User: The target is a DUF3037 domain-containing protein from Spirosoma: MSSNYAGIQHILDDLDKNSFISQYDVLKYEHTTVKFQLRLQIKFIDQSVLFTNEYIGSTIRKYAFHWQQFDNQSIIRWDNAPHFPKLSSFPHHKHDYRQALEIVTDSVDISLVEVLTYIHNQLTNL
The starting minibinder is: MSEEEAYRRLLDALRYLVREKGVDPNDLDFYHGSYADFFEDNGLNYGEYMRAFDRAVEQVEEEER

Here is the predicted structure of the unmutated complex.
């Protein structure tokens, strides 16, 4: 019920309500008094796939959201691994693969809901 | 690079974190994002990377049990 804590059932219920999601699998889930971890594979109606990884400890959130086509071509990855210290949003960043070369740009401390909203908008504007 | 080679390299990296840097094996998933760029640059797709990483974490957790 806190902003950094949600029961897995609440998350799954929200996924079930999304008409643009065709299926999802829970690949890993752990929830203790000190750690939340969730890994999902979500398939959309255009057959693209989102891999999610979230690890929430007492003082830090680590995430990686990787969106790709059905043939494994990457579209966008949002993550906060601290590899790009020159970005104003450090450690948060976005890998954009839609260009000829990968471009890494500023991003926000993004949530799963925000990623899904972005993808939904992309799918409806096709 | 093959998924099996990625597993072996990830296993070495995770062993180093636990054995030399004192990382709790139960927190290895914290490092999930740390190696993705390297393996992507060496021809692994993200699904292969995730499977290799998970397999390596499970192996290290078992070794340290």
């Amino acid at each position: 019920m806190s902003s950094n804590y949600a029961g897995i059932q609440h998350i799954l219920d929200d996924l079930d309500k999304n008409s643009f999601i065709s299926q999802y699998d829970v690949l890993k889930y752990e929830h203790t008094t000190v750690k939340f971890q969730l890994r999902l594979q979500i398939k959309f109606i255009d057959q693209s796939v989102l891999f999610t990884n979230e690890y929430i400890g007492s003082t830090i959130r680590k995430y990686a959201f990787h969106w790709q086509q059905f043939d494994n071509q990457s579209i966008i990855r949002w993550d906060n691994a601290p590899h790009f210290p020159k970005l104003s949003s450090f450690p948060h960043h976005k890998h954009d693969y839609r260009q000829a070369l990968e471009i890494v740009t500023d991003s926000v401390d993004i949530s799963l809901v925000e990623v899904l909203t972005y993808i939904h908008n992309q799918l409806t504007n096709l | 690079m093959s998924e099996e080679e990625a597993y072996r390299r990830l296993l070495d990296a995770l062993r180093y974190l636990v054995r030399e840097k004192g990382v709790d094996p139960n927190d290895l998933d914290f490092y999930h994002g740390s190696y993705a760029d390297f393996f992507e640059d060496n021809g692994l797709n993200y699904g292969e990377y995730m499977r290799a990483f998970d397999r390596a974490v499970e192996q290290v957790e078992e070794e340290e049990r």
Where do they meet?

Advisor: The binder's second and third helices lie against the target's strands and nearby loops. There the target offers positive charges at Lys28, Arg39, Lys62 and Arg77, and packing surfaces at Leu27, Phe51, Tyr55 and Ala64. All structures and effects here come from structure prediction, with no binding measured.

User: What does H32Y+S34D do?

Advisor: In the binder's second helix, His32 hydrogen-bonds to target Asn53, while Ser34 grazes target His83. Predicted affinity increases, making this the baseline. Tyr32 rests against target Arg39 and Asn53, and Asp34 forms a salt bridge to target Lys62 and a backbone hydrogen bond with His83. The larger ring, the charge pair or both may help.

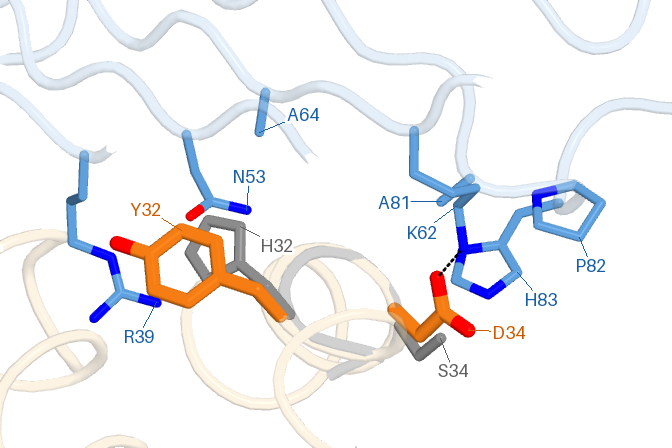
H32Y+S34D near target Arg39, Asn53, Lys62 and His83, with old side chains gray, new ones orange and target residues blue. Dashes in these pictures mark polar contacts in a single prediction; the text goes by what most predictions agree on, which may be fewer bonds.

User: And Y32H+Y46T?

Advisor: This undoes the Tyr32 mutation and replaces Tyr46, which lies against target Phe51 and His66 from the third helix. Predicted binding is greatly reduced. No reliable pose emerges, perhaps because two broad packing surfaces shrink together.

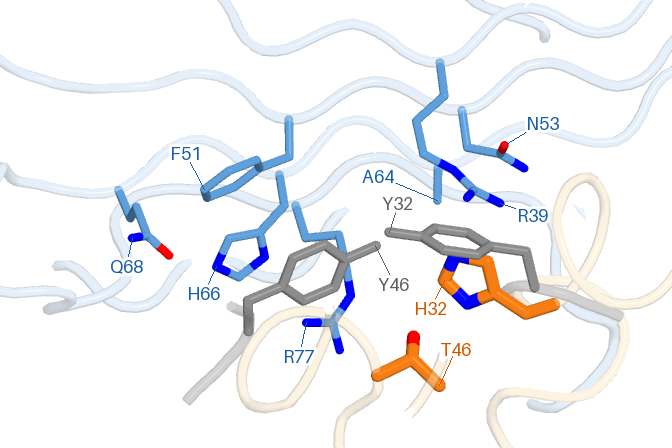
Y32H+Y46T laid onto the baseline pose, near target Arg39, Asn53, Phe51 and His66.

User: What about F30A+A36M?

Advisor: Binder Phe30 covers target Tyr55, Ile60 and Lys62, while Ala36 hardly reaches target Arg77. The pair is expected to enhance affinity and joins the baseline. Ala30 retains only the Tyr55 contact, but Met36 reaches target Ala64, Arg77 and Asp79, which may outweigh the lost packing.

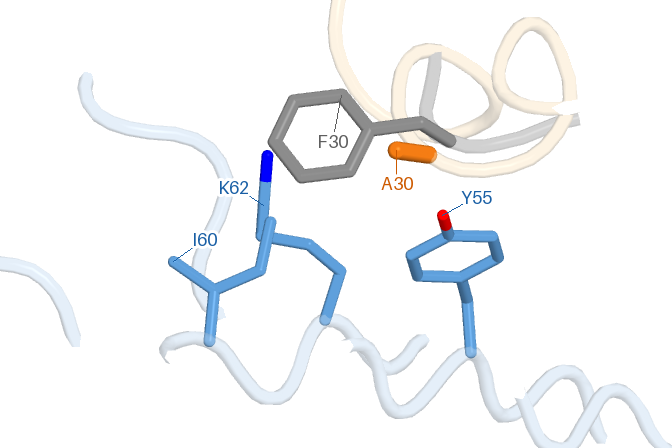
F30A beside target Tyr55, Ile60 and Lys62.

User: How does N45K+Y46W fare?

Advisor: Asn45, in a binder loop, touches target Asn72, and Tyr46 meets target Phe51 and His66. Predicted affinity decreases. Those contacts persist and Trp46 adds target Arg77, but binder Met36 loses target Asp79, so the bulkier ring may disturb nearby packing.

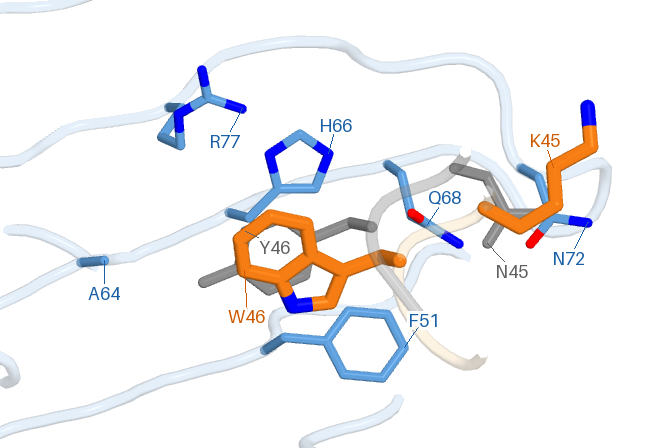
N45K+Y46W with target Phe51, His66, Asn72 and Arg77.

User: What happens with D27E+A30I+Y32K?

Advisor: Binder Asp27 and Ala30 contact target Tyr55, and Tyr32 sits on target Arg39, Asn53 and Ala64. Predicted affinity decreases sharply. Glu27 and Ile30 keep the Tyr55 contacts, but Lys32 puts a positive charge beside target Arg39, and binder Met36 and Met50 lose some packing. Repulsion is a plausible contributor.

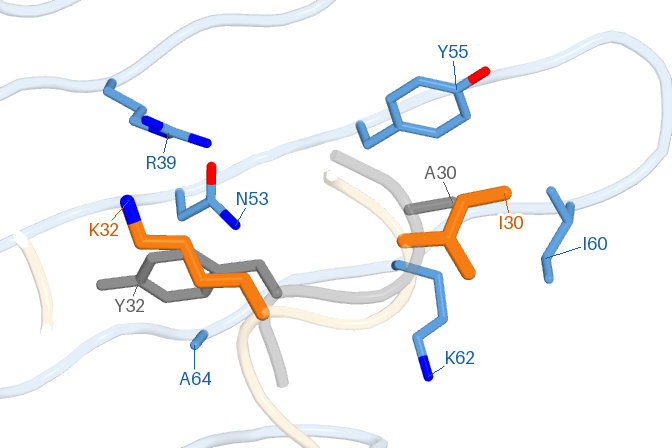
Y32K and A30I near target Arg39, Tyr55 and Lys62.

User: And D29P+A30S+E40Q?

Advisor: Binder Asp29 pairs with target Lys28 and Arg39, Ala30 touches target Tyr55, and Glu40 pairs with target Arg77. This design is expected to reduce affinity. The pose shifts, with Pro29 and Ser30 against Tyr55. Lost salt bridges or proline's strain on the helix could be responsible.

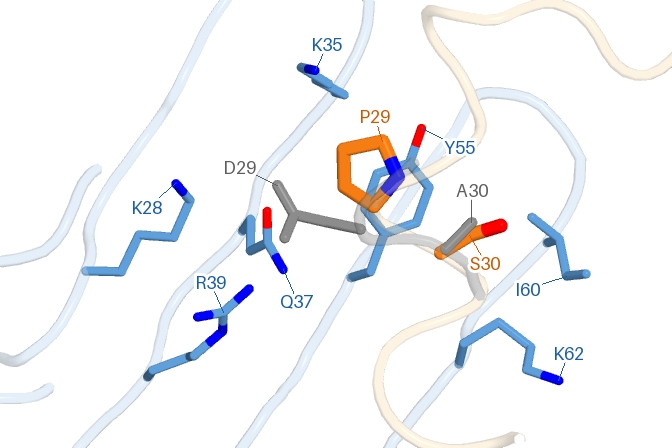
D29P and A30S near target Lys28, Arg39 and Tyr55.

User: What does N26D+G33F+E40Q do?

Advisor: Binder Asn26 has a backbone hydrogen bond with target Lys35, Gly33 skims target Ala81 and His83, and Glu40 engages target Arg77 and Tyr97. Predicted binding is essentially unchanged, so the baseline stays. Phe33 spreads over target Asn53, Tyr55 and Lys62 through Ala64, but the salt bridges at binder positions 34 and 40 disappear, possibly cancelling the gain.

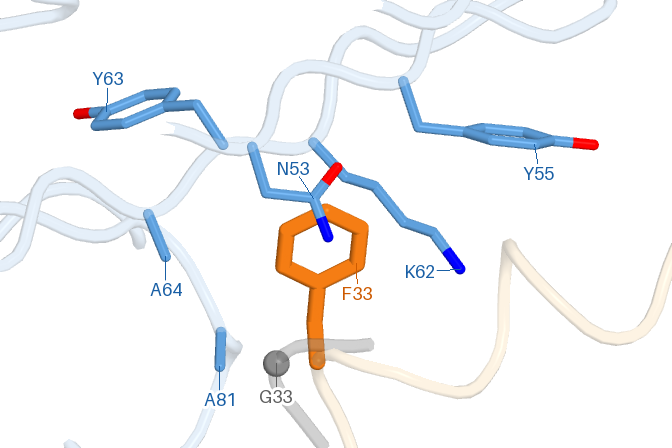
G33F among target Asn53, Tyr55, Lys62, Tyr63 and Ala64.

User: How about D34E+M50E?

Advisor: Binder Asp34 pairs with target Lys62, and Met50, in the third helix, lies across target Leu27, Arg39 and Phe51. Predicted binding is reduced. Glu34 loses its charge pair, while Glu50 gains one with Arg39 but leaves Phe51. A charged group probably suits that partly greasy patch less well.

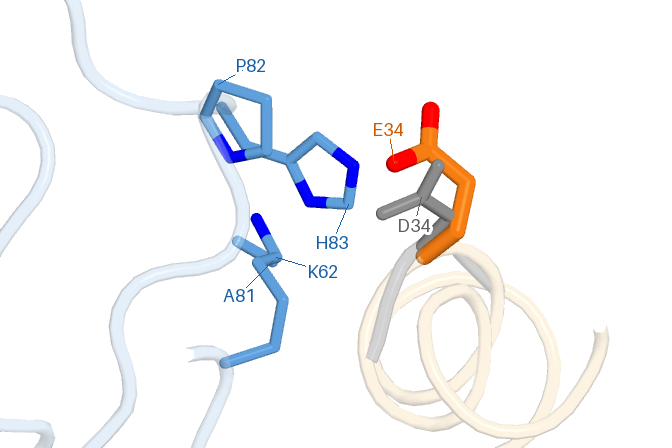
D34E beside target Lys62 and His83.

User: And D27L+D34N?

Advisor: Binder Asp27 hydrogen-bonds to target Tyr55, and Asp34 bridges to target Lys62. Predicted affinity holds about steady. Both interactions vanish, suggesting neither is essential, while Asn34 keeps the backbone bond with target His83.

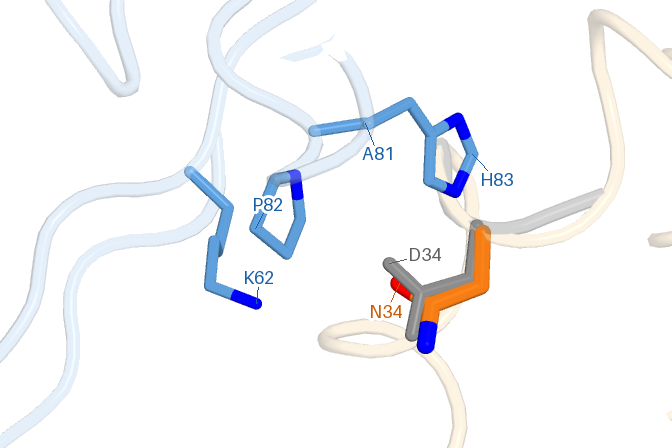
D34N beside target Lys62 and His83.

User: What comes of A30Y+M50F?

Advisor: Binder Ala30 touches target Tyr55, and Met50 spans target Leu27, Arg39 and Phe51. There is little change in predicted binding. Tyr30 adds target Ile60 and Lys62, and Phe50 adds target Asn53. In a possible tradeoff, binder Tyr32 leaves Arg39 and Asp34 loses its salt bridge.

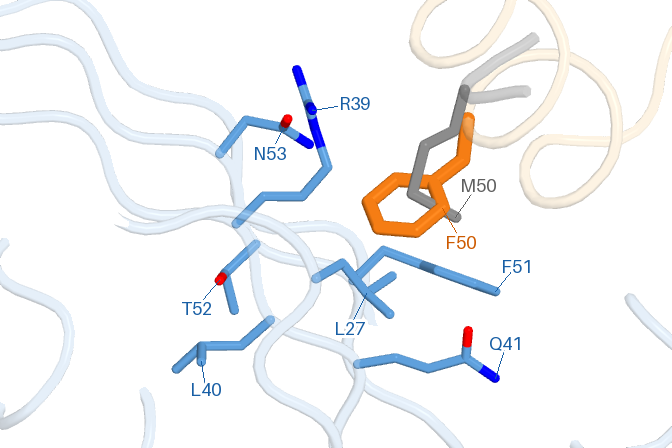
M50F among target Leu27, Arg39, Phe51 and Asn53.

User: What about G33A+L44V+G47V?

Advisor: Binder Gly33 only brushes target Ala81 and His83, and neither Leu44 in the loop nor Gly47 in the third helix makes lasting contact. Predicted binding is improved, and this becomes the baseline. Val47 now meets target Phe51, while Ala33 makes only glancing contact and Val44 stays clear. The added packing may help, as may replacing flexible glycines within helices.

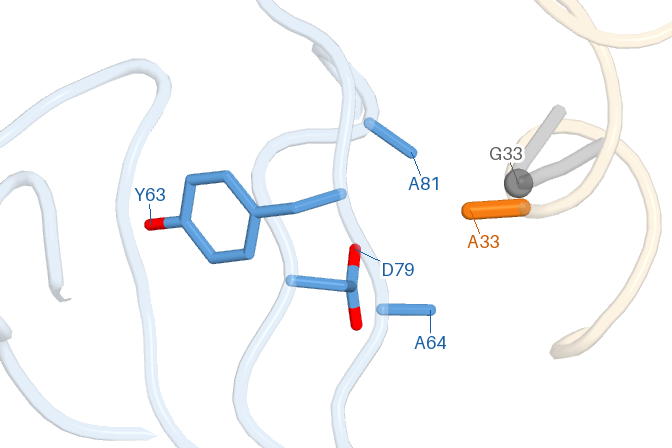
G33A near target Tyr63, Ala64, Asp79 and Ala81.

User: And N26G+D37W+E40P?

Advisor: Binder Asn26 has its backbone bond with target Lys35, while Asp37 and Glu40 both pair with target Arg77. A large decrease in affinity is predicted. Gly26 keeps its bond and Trp37 touches target His83, but both salt bridges are gone. That loss probably hurts, and Pro40 may distort the helix.

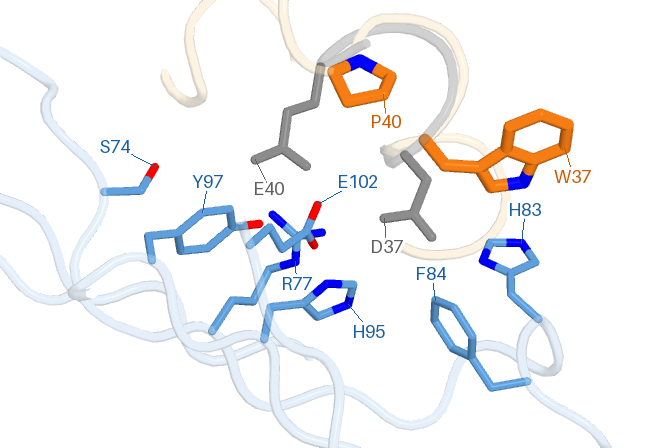
D37W and E40P near target Arg77, His83 and Tyr97.

User: How does Y32P+D37P+M50P fare?

Advisor: Binder Tyr32 and Met50 both lean on target Arg39 and its neighbors, and Asp37 pairs with target Arg77. These mutations are expected to reduce affinity severely. The binder cannot be placed reliably, plausibly because prolines remove those side chains and interrupt hydrogen bonding in both helices.

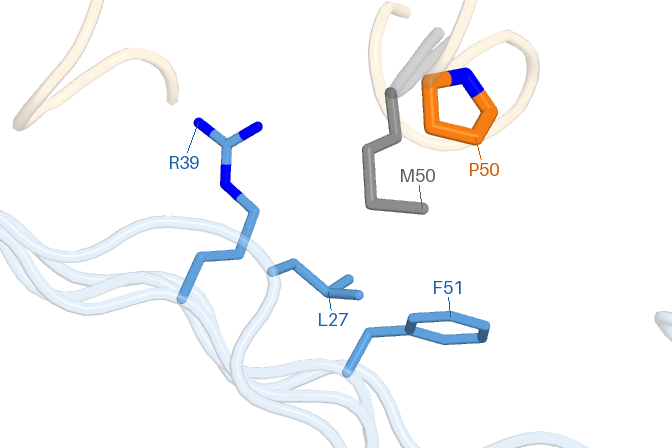
M50P laid onto the baseline pose, near target Leu27, Arg39 and Phe51.

User: What does D34S+R51D do?

Advisor: Binder Asp34 engages target Lys62 and His83, while Arg51, in the third helix, has no consistent target partner. Predicted affinity decreases steeply. There is no dependable pose to explain why, though reversing the charge at position 51 might unsettle the binder itself.

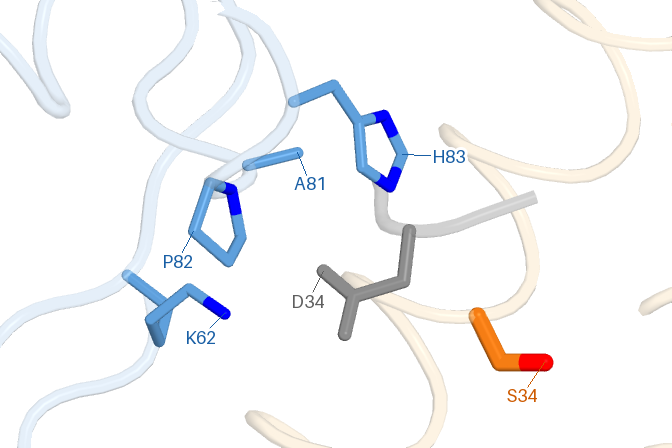
D34S laid onto the baseline pose, near target Lys62 and His83.

User: And Y32K+E40K?

Advisor: Binder Tyr32 covers target Arg39, Asn53 and Ala64, and Glu40 bonds with target Arg77 and Tyr97. Predicted binding is strongly reduced. Lys40 trades Arg77 for a salt bridge to target Glu102, while Lys32 again sits near Arg39, making repulsion there a recurring suspect.

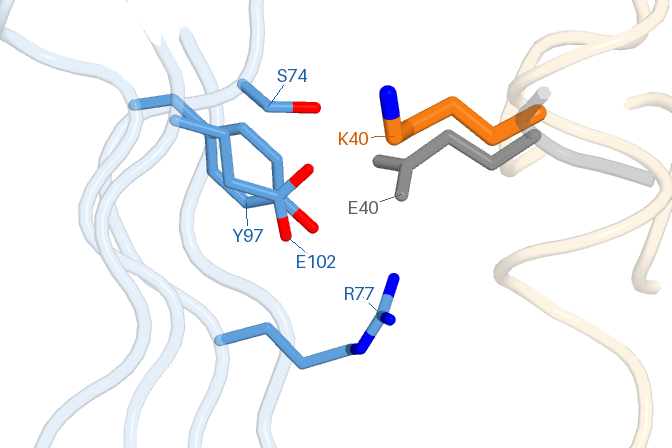
E40K near target Arg77, Tyr97 and Glu102.

User: What about E40K+Y46H+M50L?

Advisor: Binder Glu40 pairs with target Arg77, while Tyr46 and Met50 share target Phe51. Predicted affinity stays roughly level. Lys40 hydrogen-bonds to target Ser74, His46 keeps target Phe51 and His66, and Leu50 retains only Phe51. Lysine thus seems tolerable at 40, which points further toward Lys32 in the previous design.

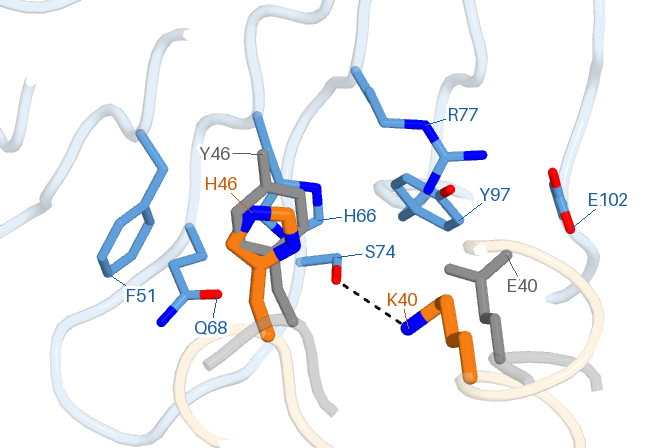
E40K and Y46H near target Phe51, His66, Ser74 and Tyr97.

User: How about M50W+D54E?

Advisor: Binder Met50 rests on target Leu27, Arg39 and Phe51, and Asp54, a helical turn away, pairs with Arg39. The design is expected to reduce affinity substantially. Both replacements keep those partners, but binder Tyr32 loses Arg39 and Met36 loses target Ala64. Two larger side chains may crowd this region.

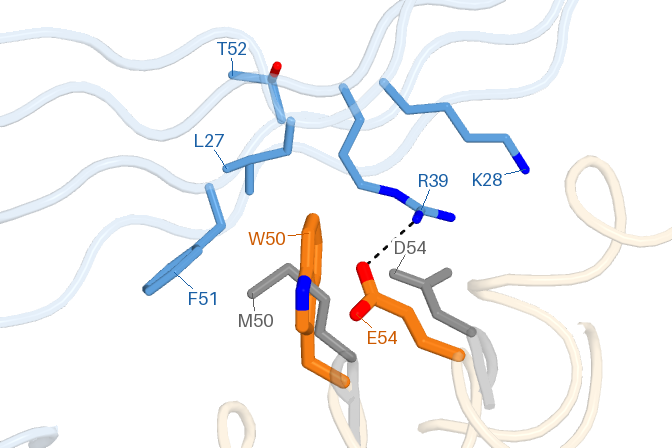
M50W+D54E near target Leu27, Lys28, Arg39 and Phe51.

User: And A30W+V47Y?

Advisor: Binder Ala30 contacts target Tyr55 and Lys62, and Val47 touches target Phe51. Predicted affinity decreases markedly. Yet Trp30 adds target Ile60, and Tyr47 keeps Phe51 while hydrogen-bonding to target Gln41. The contacts do not explain the loss, though excess bulk might.

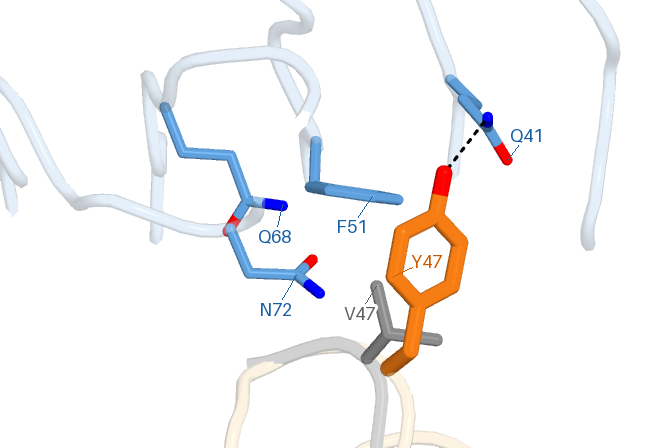
V47Y near target Gln41 and Phe51.

User: What happens with D34S+M36L+Y46H?

Advisor: Binder Asp34 pairs with target Lys62, Met36 touches target Ala64 and Arg77, and Tyr46 meets target Phe51 and His66. Predicted binding is about unchanged. Ser34 loses the salt bridge and Leu36 loses Ala64, while His46 preserves the ring's contacts. Serine appears acceptable at 34, casting suspicion on R51D in the earlier pair.

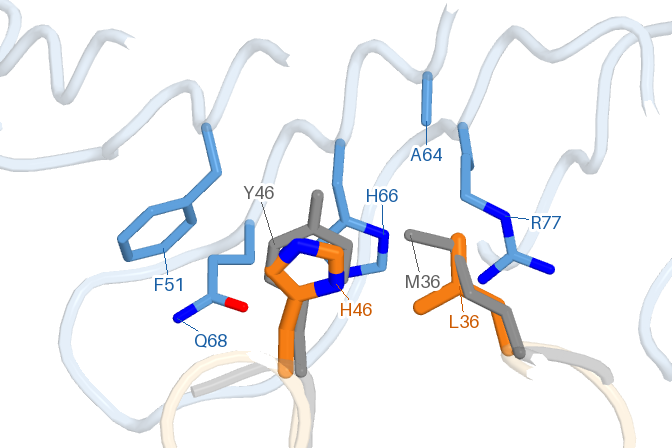
M36L and Y46H near target Phe51, Ala64, His66 and Arg77.

User: Which design comes out best?

Advisor: The one carrying F30A+H32Y+G33A+S34D+A36M+L44V+G47V, with a confidently modelled interface and predicted binding much improved over the start: MSEEEAYRRLLDALRYLVREKGVDPNDLDAYYADYMDFFEDNGVNYVEYMRAFDRAVEQVEEEER

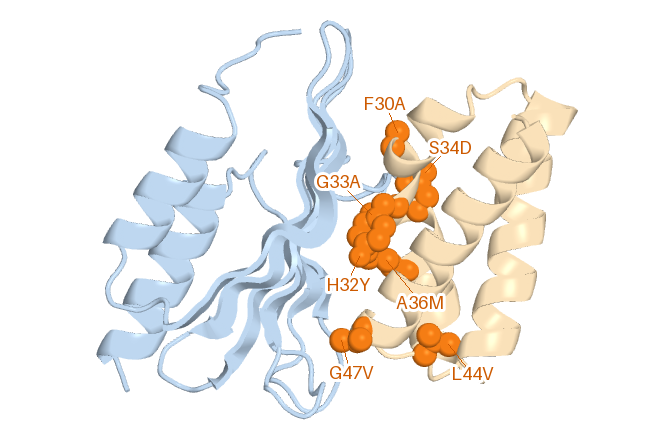
The final complex, with the target pale blue, the binder pale orange and mutated side chains as orange spheres.

User: So what does this target want from a binder?

Advisor: The predictions favor acidic side chains facing its positive charges: binder Asp29 at target Lys28 and Arg39, Asp54 at Arg39, and Asp37 at target Arg77. The salt bridges from binder Asp34 and Glu40 look more dispensable.

For packing, they favor binder Tyr32 against target Arg39 and Asn53, and methionine or leucine at 36 against Arg77. Around target Phe51, they favor tyrosine or histidine at binder position 46, valine at 47, and methionine, leucine or phenylalanine at 50.

They disfavor lysine at binder position 32, prolines in the contacting helices, glutamate at 50 and probably aspartate at 51. Every design adding tryptophan also has lower predicted affinity, even when it gains contacts. Because the mutations come in groups, each of these preferences remains an inference.